Swapping side chains in a nanobody against NAA10

A leucine on a helix of NAA10, the catalytic subunit of N-terminal acetyltransferase A, sits at the center of the site explored here. Beside it lie a tyrosine and another leucine, with a lysine farther along. The binder is a nanobody of 122 residues. All structures and effects on binding are computed, not measured, and may be mistaken.

Target sequence: MVCIRRATVDDLLAMQACNLMCLPENYQMKYYLYHILSWPQLLYVAEDYNGRIVGYVLAKMEEESNECHGHITSLAVLRTHRKLGLATKLMTAAQAAMEQVYEAEYVSLHVRRSNRAAFNLYTETLGYKINDVEAKYYADGEDAYDMRKNLKGKQNHHHAHGHHHHHGGGCCSGDAKVVETAQAVDGKAVSK

Starting nanobody: QVQLQESGGGSVQPGGSLTLSCAASGYTSSTRILGWFRQAPGKENEGVAAILDSSGRTTYADSVKGRFTISRDNAKDTVYLRMNSLKPEDTAIYYCASFDIPRGLSRFYDYWGQGTQVTVSS

Residues are numbered sequentially along each chain, not by an antibody scheme. Each variant is built from and compared with the template, meaning the best design so far.

1. The binder's Arg57, in CDR2, rests against the target's Leu37 and Pro40 and hydrogen-bonds to the Leu37 backbone. If you try Arg57Trp, what outcome for binding do you anticipate? A predicted decline, so the template stays. The variant has no reliable placement on the target. Tryptophan probably cannot reproduce the flexible reach that brings arginine's hydrogen-bond donors to the backbone.

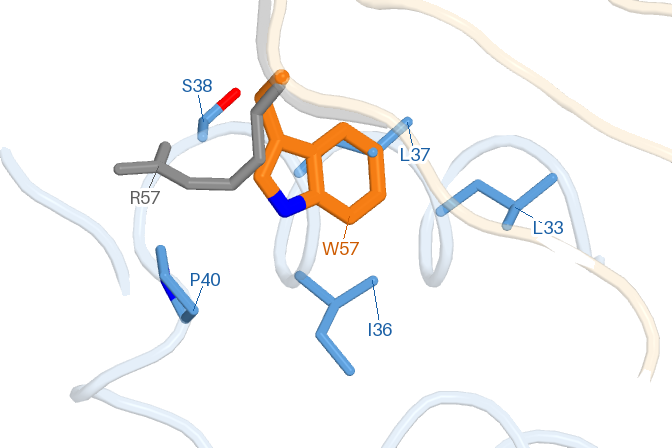
Arg57Trp near the target's Leu37, Ser38 and Pro40, with the old side chain gray, the new one orange and target residues blue. These views use one predicted model apiece and draw its polar contacts as dashes; the description keeps to bonds found in a majority of the models.

2. The binder's Ala50, in CDR2, only grazes the target's Leu37. In what direction, if any, does Ala50Tyr move binding? Sharply upward in the prediction, and this variant becomes the template. Tyr50 lies against the target's Val9, Leu33 and Leu37. The binder also shifts, bringing its Leu52 against the target's Tyr34 and its Asp62 into a backbone hydrogen bond with the target's Asp10. The ring likely covers a hydrophobic patch that alanine is too short to reach.

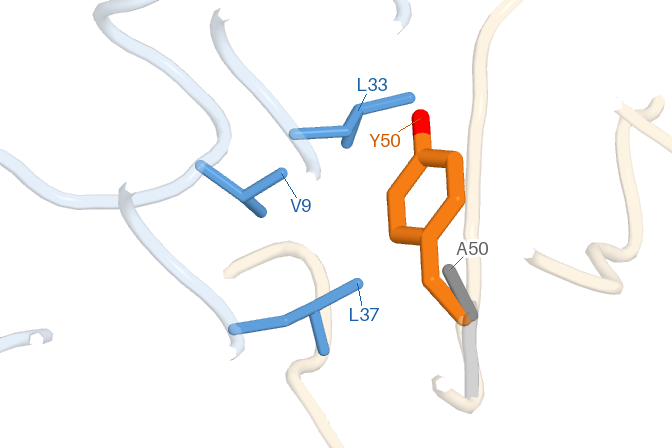
Ala50Tyr beside the target's Val9, Leu33 and Leu37.

3. In CDR3, the binder's Phe99 leans on the target's Lys30 and Leu33. Does Phe99Asn leave affinity intact? No, predicted affinity drops steeply, and the swap is set aside. No trustworthy pose emerges. A small polar amide is presumably a poor substitute for a ring that meets both leucine and the hydrocarbon stem of lysine.

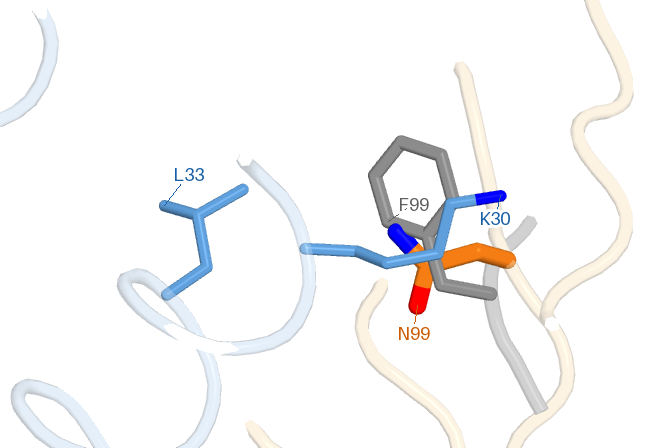
Phe99Asn beside the target's Lys30 and Leu33.

4. The binder's Leu52, in CDR2, contacts the target's Tyr34 and Leu37. Which bin does Leu52Val belong in: stronger binder, weaker binder, or no change? A much weaker binder, as modelled, so leucine stays. The variant cannot be placed with confidence. Valine is still hydrophobic, but it is shorter and branches nearer the backbone, which suggests that reach and shape matter here.

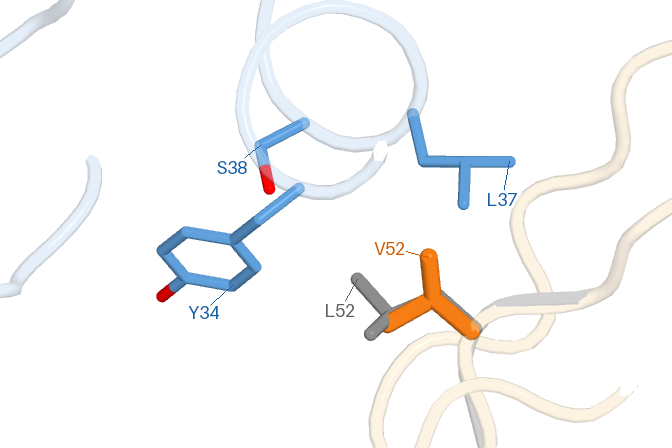
Leu52Val beside the target's Tyr34, Leu37 and Ser38.

5. The binder's Ile33, in CDR1, nestles among the target's Leu33, Tyr34 and Leu37. What do you expect for binding if you try Ile33Thr? A large computed decline, and the template is unchanged. The bound arrangement becomes uncertain. Threonine keeps isoleucine's branching but is smaller and carries a hydroxyl, which is probably costly to bury against this nonpolar face of the helix.

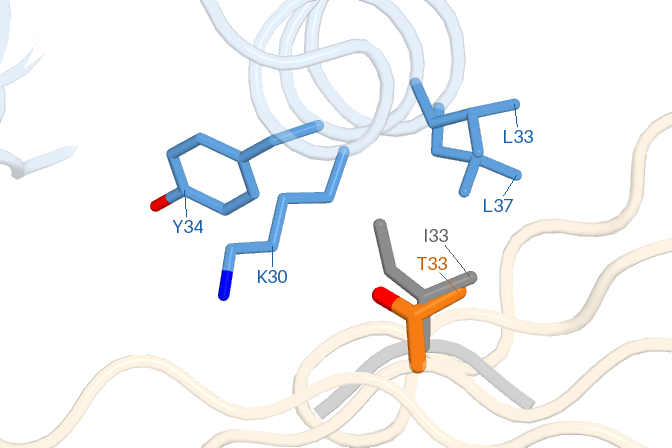
Ile33Thr beside the target's Lys30, Leu33, Tyr34 and Leu37.

6. The template's Phe99 touches the target's Lys30 and Leu33. Which way, if any, does Phe99Trp move binding? Far downward, by prediction, so phenylalanine remains. Trp99 still meets Lys30 but loses Leu33. Since asparagine also fares badly, the position seems to need a nonpolar group of a particular size and shape, and a larger ring need not make more contact.

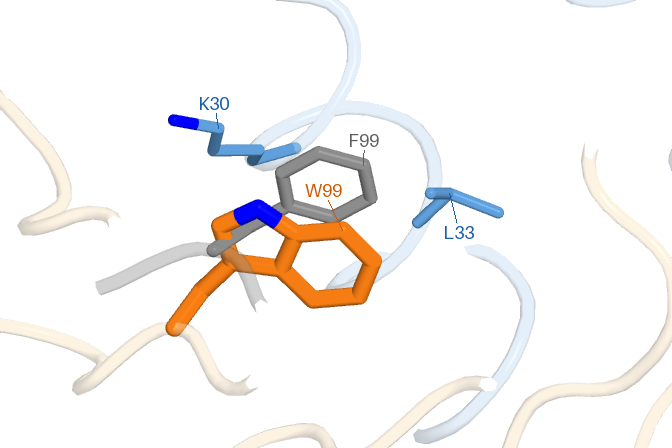
Phe99Trp beside the target's Lys30 and Leu33.

7. The binder's Ser55, in CDR2, has no consistent contact with the target. Is affinity the same after Ser55Asn? No, predicted affinity increases, and this variant becomes the template. The pose adjusts, and Asn55 brushes the target's Leu37 and Ser38. Its longer polar side chain may reach the exposed backbone near the end of the helix, though such light contact explains the gain only in part.

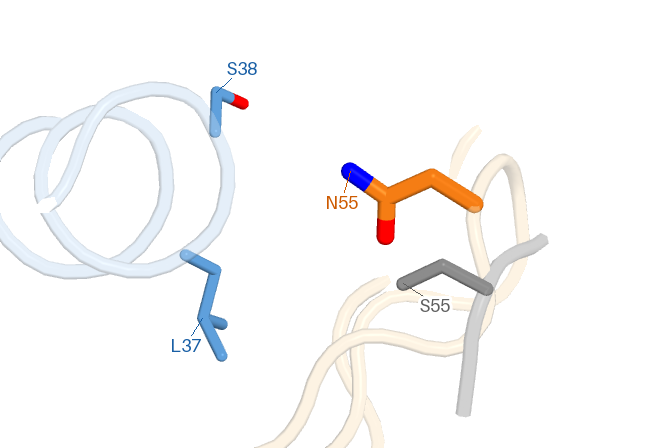
Ser55Asn beside the target's Leu37 and Ser38.

8. The binder's Asn55 now lightly touches the target's Leu37 and Ser38. Where do you sort Asn55Ala: stronger, weaker, or unchanged? Much weaker in the prediction, so asparagine stays. Ala55 makes no lasting contact, the binder moves, and its Leu52 loses the target's Tyr34. The amide, which both serine and alanine lack, may help seat the surrounding loop.

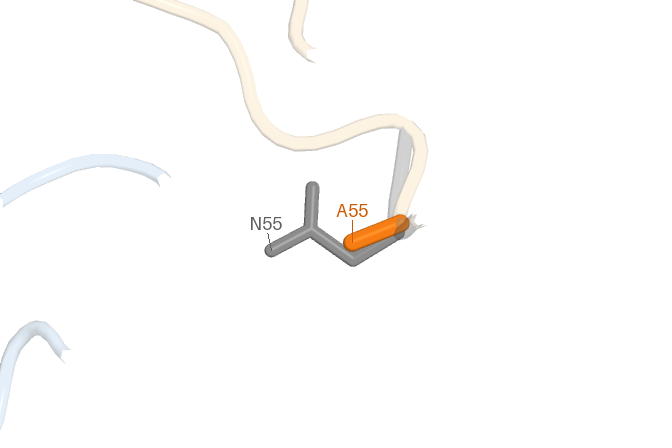
Asn55Ala, with no target residue close enough to be drawn.

9. The binder's Ile101, in CDR3, sits against the target's Tyr34. If you try Ile101Leu, what do you anticipate? A decline in modelled binding, and the swap is dropped. Leu101 has no steady partner, although the shifted binder brings its Leu52 to the target's Ser38 and its Phe108 to Tyr34. The two side chains are isomers, so the position of the branch likely decides the fit.

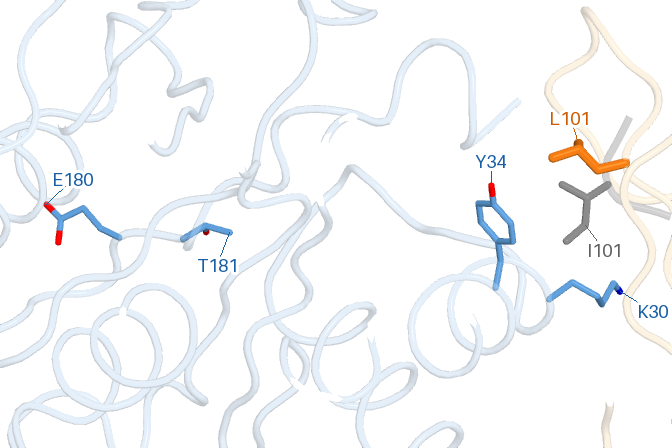
Ile101Leu with the target's Lys30, Tyr34, Glu180 and Thr181.

10. The binder's Arg57 lies along the target's Leu37 and, in this template, hydrogen-bonds to the backbone of the target's Ser38, while Gly104 in CDR3 has no regular contact. In what direction do Arg57Lys and Gly104Asn together move binding? In neither; predicted binding stays about level, and the template is kept. The pose shifts, Lys57 only skims Leu37, and Asn104 finds no steady partner. A flexible, positive side chain may suit position 57 better than tryptophan does, but the two swaps could also offset each other.

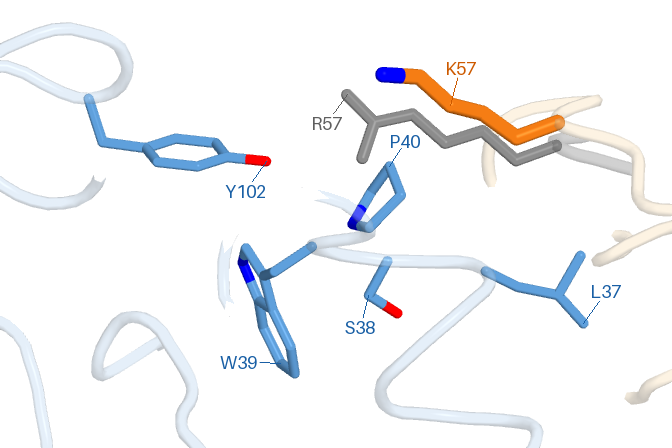
Arg57Lys with the target's Leu37, Ser38, Trp39, Pro40 and Tyr102.

11. The binder's Ile33 meets the target's Leu33, Tyr34 and Leu37. Does Ile33Ser leave affinity intact? No, computed affinity falls a long way, so isoleucine is retained. No dependable pose is found. Serine and threonine both trade hydrocarbon for a hydroxyl, and their shared outcome suggests that this position needs nonpolar bulk.

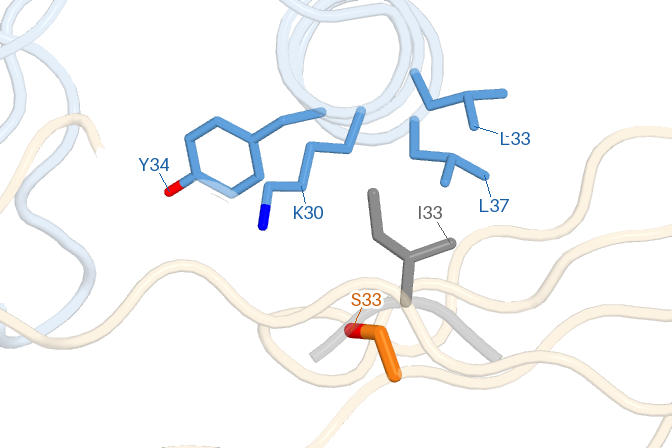
Ile33Ser beside the target's Lys30, Leu33, Tyr34 and Leu37.

12. The binder's Tyr50 covers the target's Val9, Leu33 and Leu37. Does Tyr50Ala give a stronger binder, a weaker one, or no change? A far weaker one is predicted, and tyrosine stays. Ala50 scarcely reaches Leu37. As the binder shifts, its Leu52 exchanges the target's Tyr34 for Ser38, and its Phe108 picks up the target's Tyr31 and Tyr34. Those additions apparently cannot make up for uncovering the hydrophobic patch.

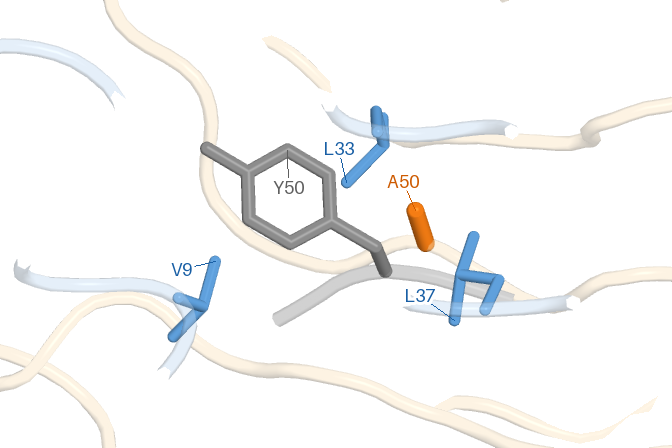
Tyr50Ala beside the target's Val9, Leu33 and Leu37.

13. The binder's Asn55 brushes the target's Leu37 and Ser38, and its Arg103, in CDR3, just reaches the target's Lys177. What outcome do you anticipate from Asn55Tyr with Arg103Tyr? A steep decline in predicted binding, so neither is kept. The pose is too uncertain to give contacts. A ring may crowd position 55, or losing arginine's charge may matter, but this variant cannot separate the two effects.

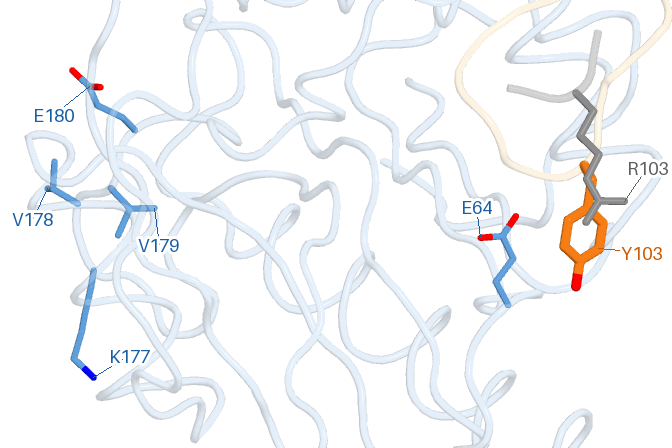
Arg103Tyr with the target's Glu64, Lys177, Val178, Val179 and Glu180.

14. The binder's Phe99 lies against the target's Leu33 and positively charged Lys30. Which way, if any, does Phe99Asp move binding? Strongly downward, as computed, and the template stands. The variant settles into no convincing pose. Aspartate could in principle pair with lysine, but it removes the ring and puts a charge beside leucine. As with asparagine and tryptophan, the likely cost is the loss of phenylalanine's close fit.

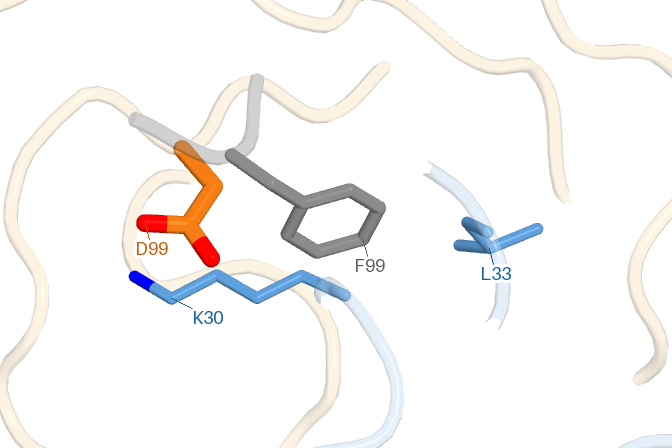
Phe99Asp beside the target's Lys30 and Leu33.

15. In CDR3, the binder's Asp100 makes a backbone hydrogen bond with the target's Lys30, and its Phe108 rests on the same lysine. Do Asp100Glu and Phe108Asn together leave affinity as it is? No, predicted affinity rises, and both enter the template. Glu100 keeps the backbone bond, while Asn108 replaces the ring's contact with a hydrogen bond to Lys30. An amide oxygen is a plausible partner for lysine, but neither swap is tested alone, so the gain belongs to the pair.

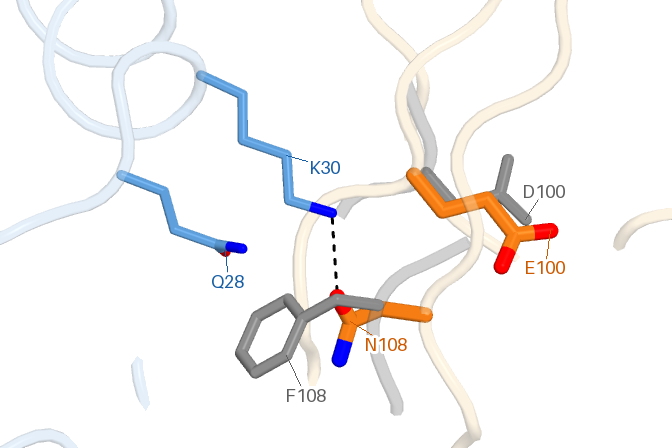
Asp100Glu and Phe108Asn beside the target's Gln28 and Lys30.

16. The binder's Tyr109, in CDR3, makes only glancing contact with the target's Lys30. Which bin takes Tyr109Asp: stronger, weaker, or no change? Much weaker, by prediction, so tyrosine remains. Asp109 has no stable contact and the pose moves, separating the binder's Arg57 from the target's Leu37 and breaking the bond from its Asn108 to Lys30. Tyrosine may support the shape of CDR3, since its own slight contact hardly explains so large a loss.

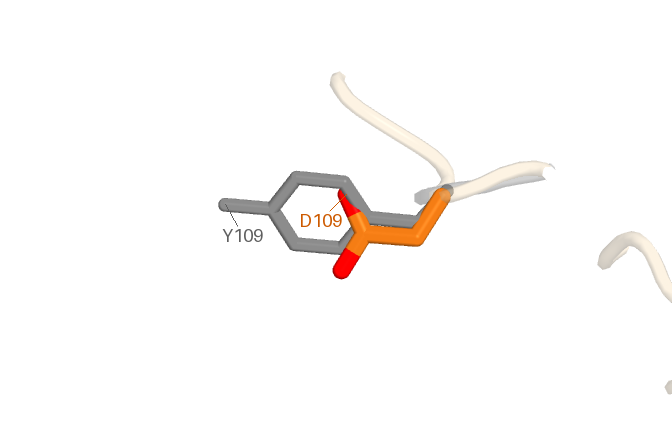
Tyr109Asp, with no target residue near enough to be shown.

The best design overall is variant 15, which carries Ala50Tyr, Ser55Asn, Asp100Glu and Phe108Asn. It is predicted to bind far better than the starting nanobody, and its interface is modelled with confidence.

Final nanobody: QVQLQESGGGSVQPGGSLTLSCAASGYTSSTRILGWFRQAPGKENEGVAYILDSNGRTTYADSVKGRFTISRDNAKDTVYLRMNSLKPEDTAIYYCASFEIPRGLSRNYDYWGQGTQVTVSS

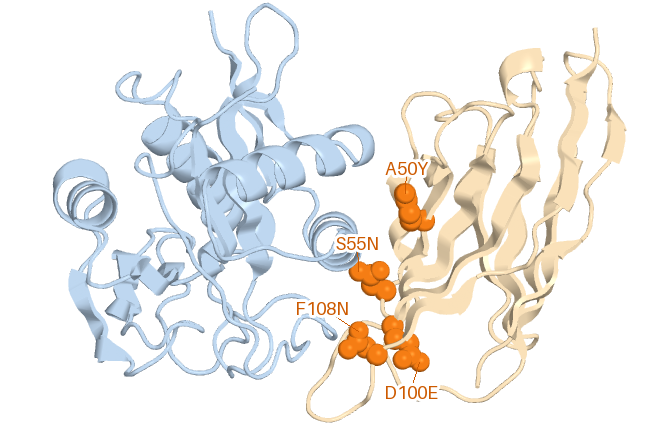
The whole final complex, with the target pale blue, the binder pale orange and the side chains that differ from the start as orange spheres.

What does this target want from a binder? The predictions favor a closely fitted hydrophobic cover over its Val9, Leu33, Tyr34 and Leu37. On the binder, that means a large ring such as Tyr50, aliphatic side chains shaped like Ile33, Leu52 and Ile101, and phenylalanine at 99 beside the target's Lys30.

Around that core, the predictions favor polar side chains with enough reach. In the final model, the binder's Asn55 and Arg57 hydrogen-bond to the backbone of the target's Leu37 and Ser38, respectively, and its Arg103 bonds to the target's Tyr34. The target's Lys30 takes a backbone hydrogen bond from the binder's Glu100, a hydrogen bond from Asn108 and a salt bridge from Asp110.

The predictions disfavor small polar residues at binder positions 33 and 99, tryptophan at 57 or 99, alanine at 50 or 55, and aspartate in place of the rings at 99 or 109, despite the nearby lysine. Even mild-looking swaps, such as valine at 52 or leucine at 101, cost predicted binding, so match the shape of a side chain as carefully as its chemistry.